Nanobody design against a bacterial NIPSNAP family protein

The target is a bacterial protein of the NIPSNAP family, possibly a single domain of it. Its site combines a helical surface with a neighbouring beta strand. Every structure and binding outcome here comes from prediction, with nothing measured.

Target: MVTCYLKYVIDPYKLNEFEEYGKMWIRLVNKLGGTHQGYFLPHEGANNIAYALFTFPSLAAYEEYRVKMALDAECQEAYKFAEETKCILSYERSFMRPIFE

Starting nanobody: QVQLVESGGGLVQAGGSLRLSCAASGRIDDDWAIGWFRQAQGKEREFVATITLLRGKTYYTNSVKGRFTISRDDATNTVYLQMNSLKPEDTAIYYCAAYDIGFSGNGVTGRVKFYWGQGTQVTVSS

The predicted pose of the binder on its target:
Amino acid sequence: MVTCYLKYVIDPYKLNEFEEYGKMWIRLVNKLGGTHQGYFLPHEGANNIAYALFTFPSLAAYEEYRVKMALDAECQEAYKFAEETKCILSYERSFMRPIFE
Amino acid sequence: QVQLVESGGGLVQAGGSLRLSCAASGRIDDDWAIGWFRQAQGKEREFVATITLLRGKTYYTNSVKGRFTISRDDATNTVYLQMNSLKPEDTAIYYCAAYDIGFSGNGVTGRVKFYWGQGTQVTVSS
């Protein structure tokens, strides 16, 4: 099991747009075989840092998700939304080993 | 820079076969995929088949399953689409595309960038 960990630097003037982007990806990741564990937006602390986590059974399953995502029209519309609104300034993607009980 | 050159298109009677070739050059890493897309006159470009370069996994649109086969020759860095039992509805311009399915993306969103060939015409007469 592997968790994709995303750290976003966002435009603090565009928090509403970023929230809409996150709602899109919660659905899209779940649609394409991942398990989305949520988007985490600023509350107290830095006003421009957000996180997202979603999990796959393996890196091979993640490769399959990336192919499906690249070919999915709704995923392309979500990326276009972020590009047009400019709510994301940069991001970092890492893969982590999750532990649960 | 990535360059893709398609070949093998032409005119064929329904039920016939063609093999398309896509010669790829430039920086293409193991965590990429190469695939075929087609566009019929008056319609949107649609996915046909793709192969992942690291694991060799293949994916097909439903309408071509069992008729089309995508394959790769690592020695020549060429991807093929073997098209059997062709139907008039397969008539289209066929485009080869390469795209990064790994960590590398374009822009600040991680959107996958596609590199396209010029296309090759396939015409299936009834």

Numbering is sequential along each chain. Swaps are always in the nanobody, and the residues they contact are the target's. Initially, the nanobody's framework F37 and F47 cover target L71, CDR2 R55 forms a salt bridge with E63, and CDR3 supplies most other contacts. Each variant is built on and compared with the reference, the best design so far.

The first variant is I101Y, in CDR3, where isoleucine rests against E63, R66 and V67. The modelled interface is essentially unchanged. Tyrosine keeps those contacts and hydrogen bonds to E63 and R66, but nanobody F103 loses its backbone bond to R93, so gains and losses may cancel. The swap is not kept.

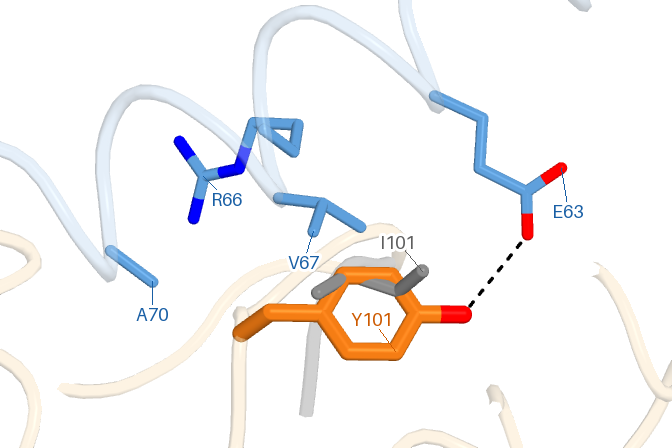
I101Y beside target E63, R66 and V67, with the old side chain gray, the new one orange and target residues blue. Here and below, any dashes link polar atoms that lie close in one sampled model; the text follows the consensus of the predictions, so the two can differ.

G102E replaces a glycine that only grazes R66 and R93. The modelled interface deteriorates, despite a new salt bridge to R93 and a hydrogen bond to Y91. Nanobody T109 loses Y79, suggesting that a side chain here disturbs the loop further along.

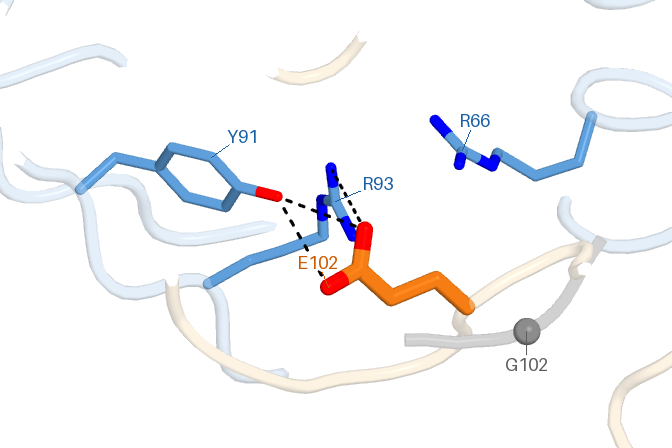
G102E with target R66, Y91 and R93.

Next is T52N/S104G/R111L. CDR2 T52 touches E63, S104 brushes R66, and R111 lies against Y79 while pairing with E83. The modelled interface deteriorates sharply, leaving no reliable placement. Leucine cannot make the E83 salt bridge, a plausible cost, though any of the swaps could contribute.

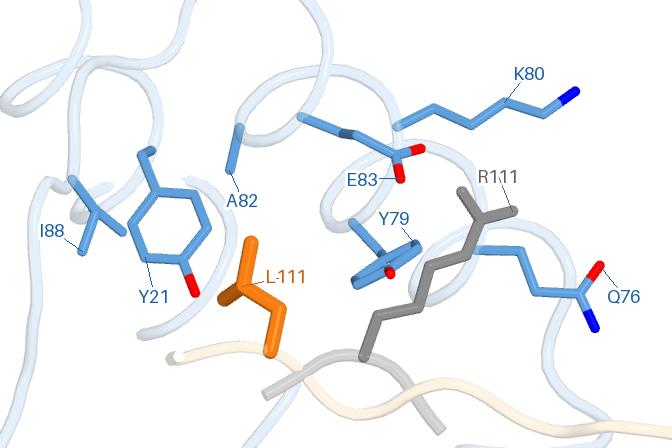
R111L near target Y79, K80 and E83.

I101W/G102E/F103L changes the isoleucine on the helix, the adjacent glycine, and a phenylalanine that touches F95 and bonds to R93 through the backbone. A severe deterioration follows, and the model cannot position the nanobody with confidence. G102E is already unfavorable alone, and tryptophan may add crowding.

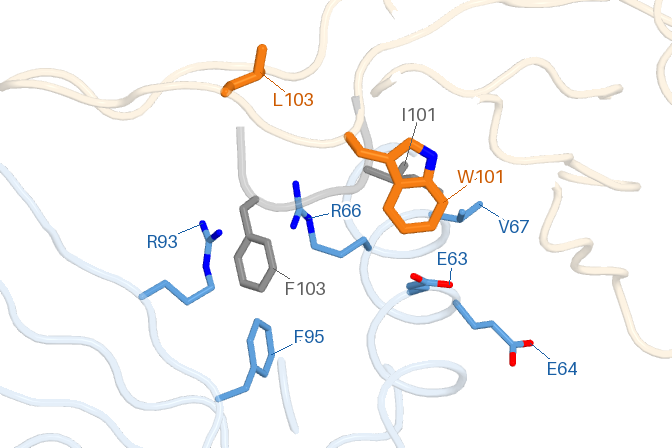
I101W and F103L near target R66, V67, R93 and F95.

In I101E/T109V/R111L, I101 starts against E63, R66 and V67, T109 against Y79 and A82, and R111 against Y79 and E83. The modelled interface deteriorates drastically, with no dependable pose. Putting an acid beside E63 while removing the partner of E83 probably suits this acidic surface poorly.

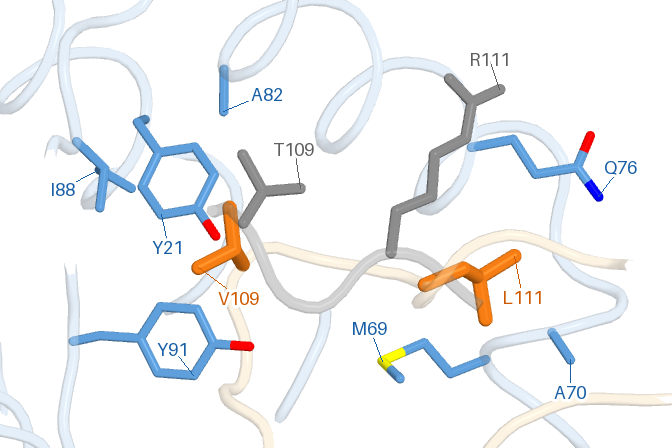
T109V and R111L near target Y21, A82, I88 and Y91.

G102Q/T109R alters the glycine near R66 and R93 and the threonine on Y79 and A82. Here the modelled interface deteriorates. Glutamine hydrogen bonds to R66 and R93, and arginine reaches Y91, but nanobody I101 loses E63 and F103 loses F95. The new polar contacts seem not to repay the disturbed packing.

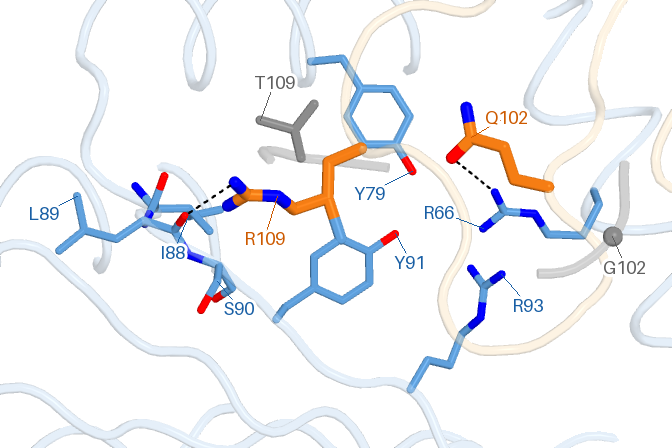
G102Q and T109R with target R66, Y79, Y91 and R93.

N106R changes a CDR3 asparagine with no consistent target contact. The modelled interface improves, making this the reference. Arginine forms a salt bridge with E92, while nanobody G105 and G107 gain backbone-to-backbone hydrogen bonds with R93 and Y91. The charge pair likely holds the loop against the target strand, letting the backbones pair as in a beta sheet.

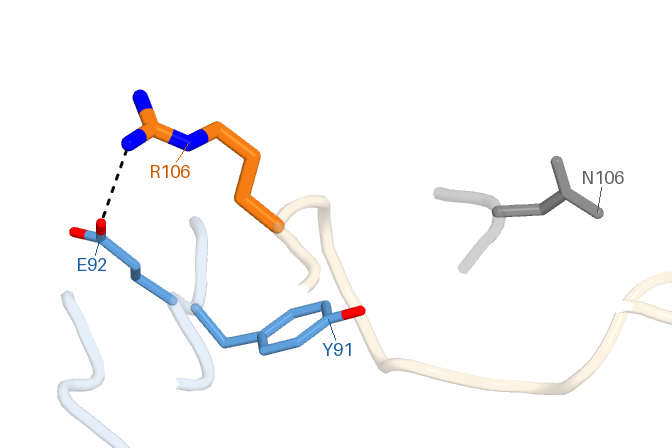
N106R with target Y91 and E92, the two designs superimposed.

Then comes G105R/T109P. G105 pairs with the R93 backbone, and T109 now touches and hydrogen bonds to E83. This pair improves the modelled interface and is carried forward. R105 keeps the backbone pairing and adds a salt bridge to E92, while proline nestles among Y21, Y79, I88 and Y91. Its nonpolar ring suits that largely aromatic pocket and may stiffen the loop, although the two swaps cannot be credited separately.

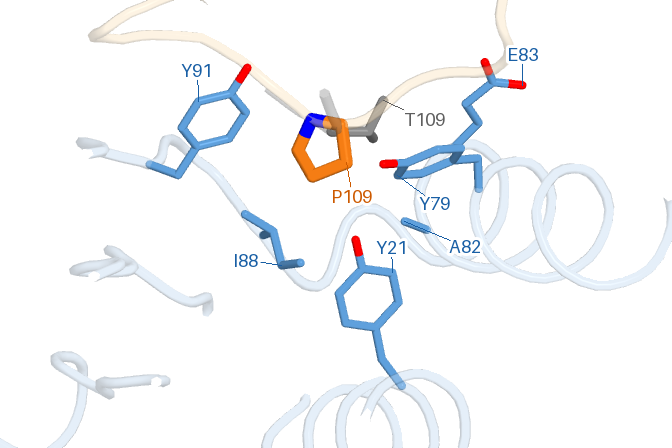
T109P among target Y21, Y79, I88 and Y91.

Y99F/G107Y involves a tyrosine resting on A70 and the glycine paired with the Y91 backbone. The modelled interface deteriorates substantially. F99 still covers A70, but Y107 hardly reaches Y91, and nanobody positions 104 and 105 lose their backbone bonds to R93. A side chain at 107 probably disrupts the strand pairing, though the missing hydroxyl at 99 could also matter.

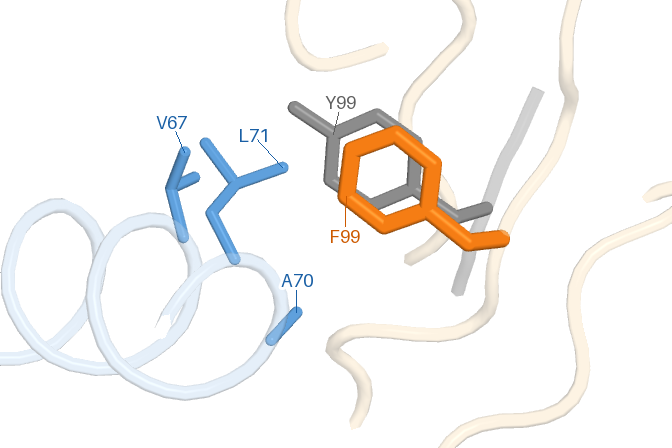
Y99F beside target V67, A70 and L71.

In F103S/S104H/V112T, F103 contacts Y62, R66, R93 and F95, S104 has a backbone bond to R93, and V112 touches A70 and Q76, with a backbone bond to the latter. The modelled interface improves, and all three swaps enter the reference. Serine still meets Y62 and F95, histidine retains the R93 bond, and threonine adds a hydrogen bond to Q76. That hydroxyl may help by offering a polar partner at valine's size, but the contacts do not explain any benefit from the other swaps.

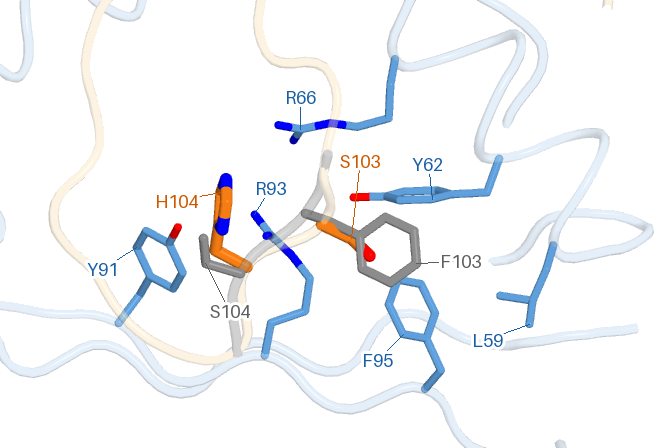
F103S and S104H with target Y62, R66, R93 and F95.

Y99K/H104R/G107D replaces residues that touch A70, bond to R93 and pair with Y91, respectively. The deterioration is large, with no trustworthy arrangement of the complex. Losing the glycine is again a suspect, as is placing a charge against nonpolar A70.

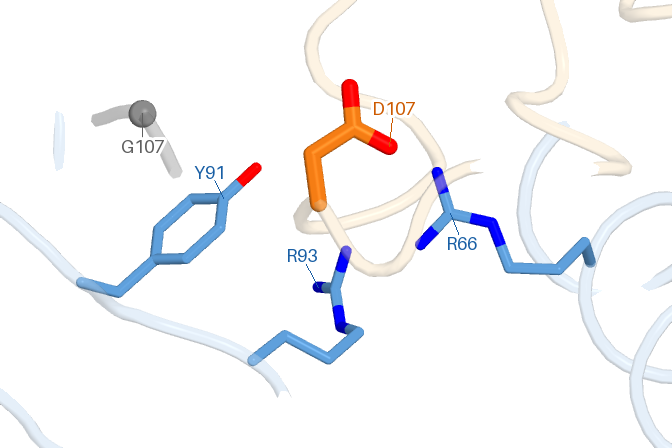
G107D near target R66, Y91 and R93, overlaid on the reference pose.

With I101P/R105K/G110P, the outgoing I101 touches R66 and V67 and has a backbone bond to R66, R105 pairs with R93, and G110 skims Y79 and E83. The modelled interface deteriorates heavily. P110 meets Y79 and Y91, but P101 keeps only V67, K105 has no stable contact, and nanobody T52 loses E63. Proline restricts the backbone and lacks an amide hydrogen, so these additions may force the loop out of shape.

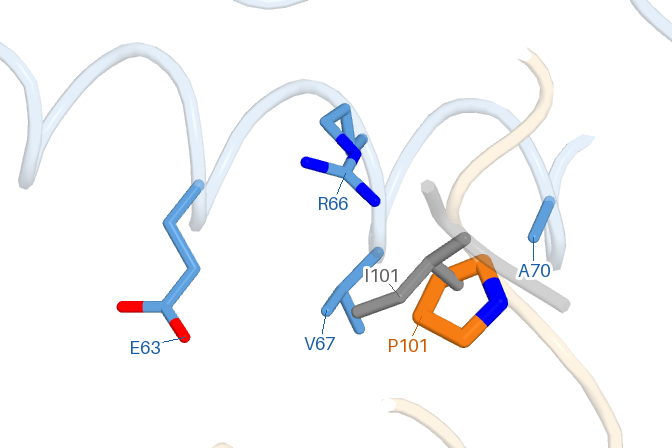
I101P beside target E63, R66 and V67.

R55W/Y99D/R111K swaps the arginine on A60 and E63, the tyrosine on A70, and the arginine spanning Q76, Y79, K80 and E83. Again the modelled interface deteriorates greatly, and the binding mode is unresolved. Tryptophan cannot form the E63 salt bridge and aspartate is a poor match for A70, so lysine at 111 cannot be judged separately.

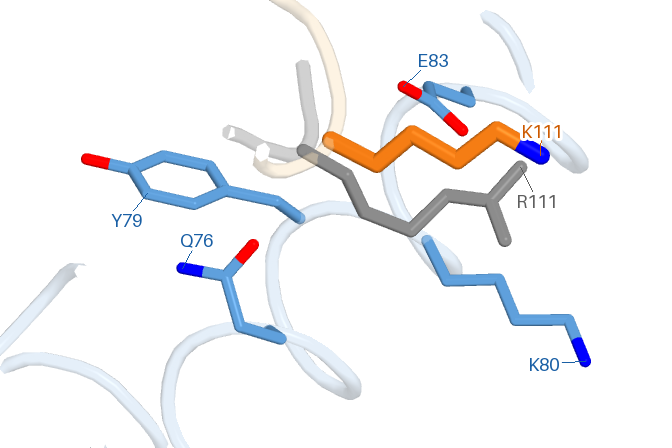
R111K near target Q76, Y79, K80 and E83, overlaid on the reference pose.

G107S/V108A changes the glycine paired with Y91 and a valine lightly touching I88 through Y91. The result is a steep deterioration of the modelled interface. Both new residues make only glancing contact, the Y91 pairing disappears, and nanobody H104 and R105 lose their bonds to R93. This echoes the variant with G107Y, suggesting that even serine is too much at 107, though that position is never changed alone.

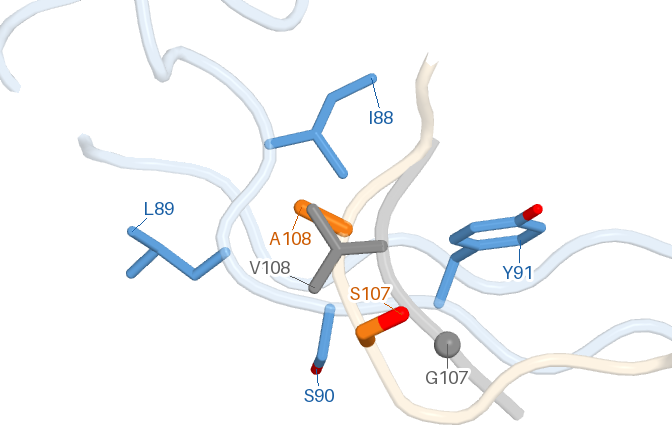
G107S and V108A along target I88, L89, S90 and Y91.

H104R/R105G changes two residues that bond to R93 through the backbone. The modelled interface deteriorates. Both bonds survive, so the contacts offer no explanation. Glycine's flexibility or an arginine close to target R93 could be responsible.

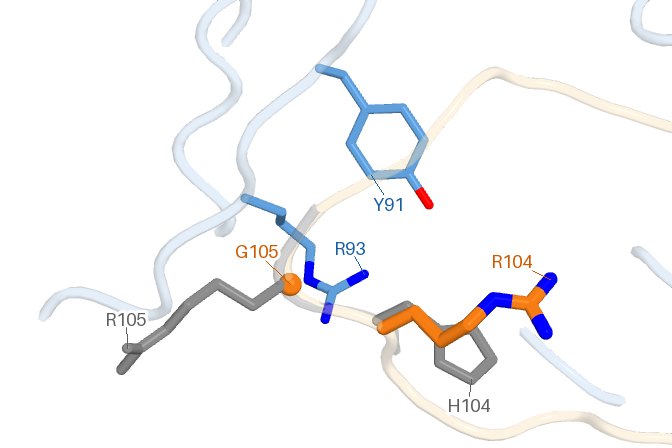
H104R and R105G with target Y91 and R93.

In T50E/S103R/R106L, CDR2 T50 grazes V67, S103 meets Y62 and F95, and R106 pairs with E92. The modelled interface deteriorates markedly, with no credible docking. Leucine gives up the E92 salt bridge, and R103 may be repelled by R66 and R93, but the individual effects are unknown.

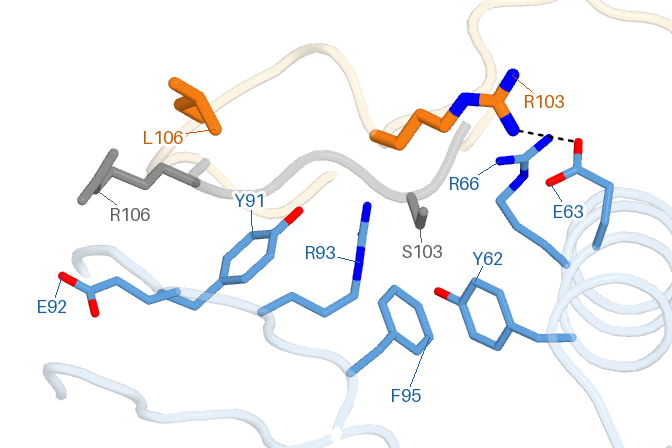
S103R and R106L near target Y62, R66, E92, R93 and F95.

The best design overall carries F103S/S104H/G105R/N106R/T109P/V112T. Its modelled interface is greatly improved over the start and is confidently predicted.

Final nanobody: QVQLVESGGGLVQAGGSLRLSCAASGRIDDDWAIGWFRQAQGKEREFVATITLLRGKTYYTNSVKGRFTISRDDATNTVYLQMNSLKPEDTAIYYCAAYDIGSHRRGVPGRTKFYWGQGTQVTVSS

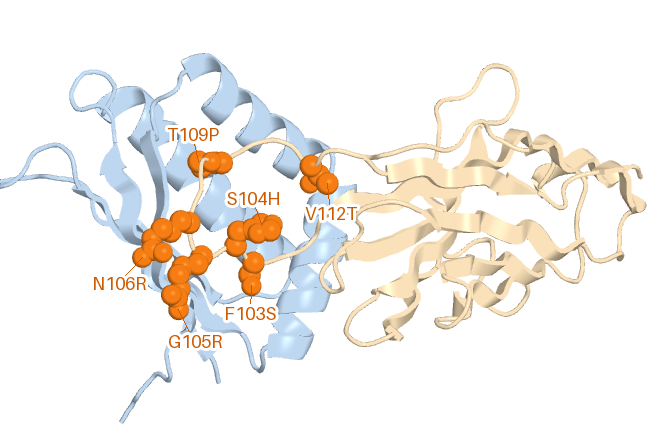
The final complex, with the target pale blue, the nanobody pale orange and changed side chains as orange spheres.

For this target, the predictions favor a CDR3 that pairs its backbone with the strand at Y91 and R93, with glycine at nanobody position 107 and arginine at 106 facing E92. N106R is the only gain isolated to one swap. Arginine at 105 also features, though its own salt bridge does not persist. Along the helices, the favored design has nanobody R55 and R111 opposite E63 and E83, proline at 109 in the aromatic pocket, threonine at 112 beside Q76, isoleucine at 101 on V67, and aromatic residues over A70 and L71.

The predictions disfavor replacing G102 or G107, removing the salt-bridging arginines, putting charges at 99, or adding prolines at 101 and 110, although most of that evidence comes from combined swaps. Extra hydrogen bonds appear to offer little when they unsettle the rest of the loop.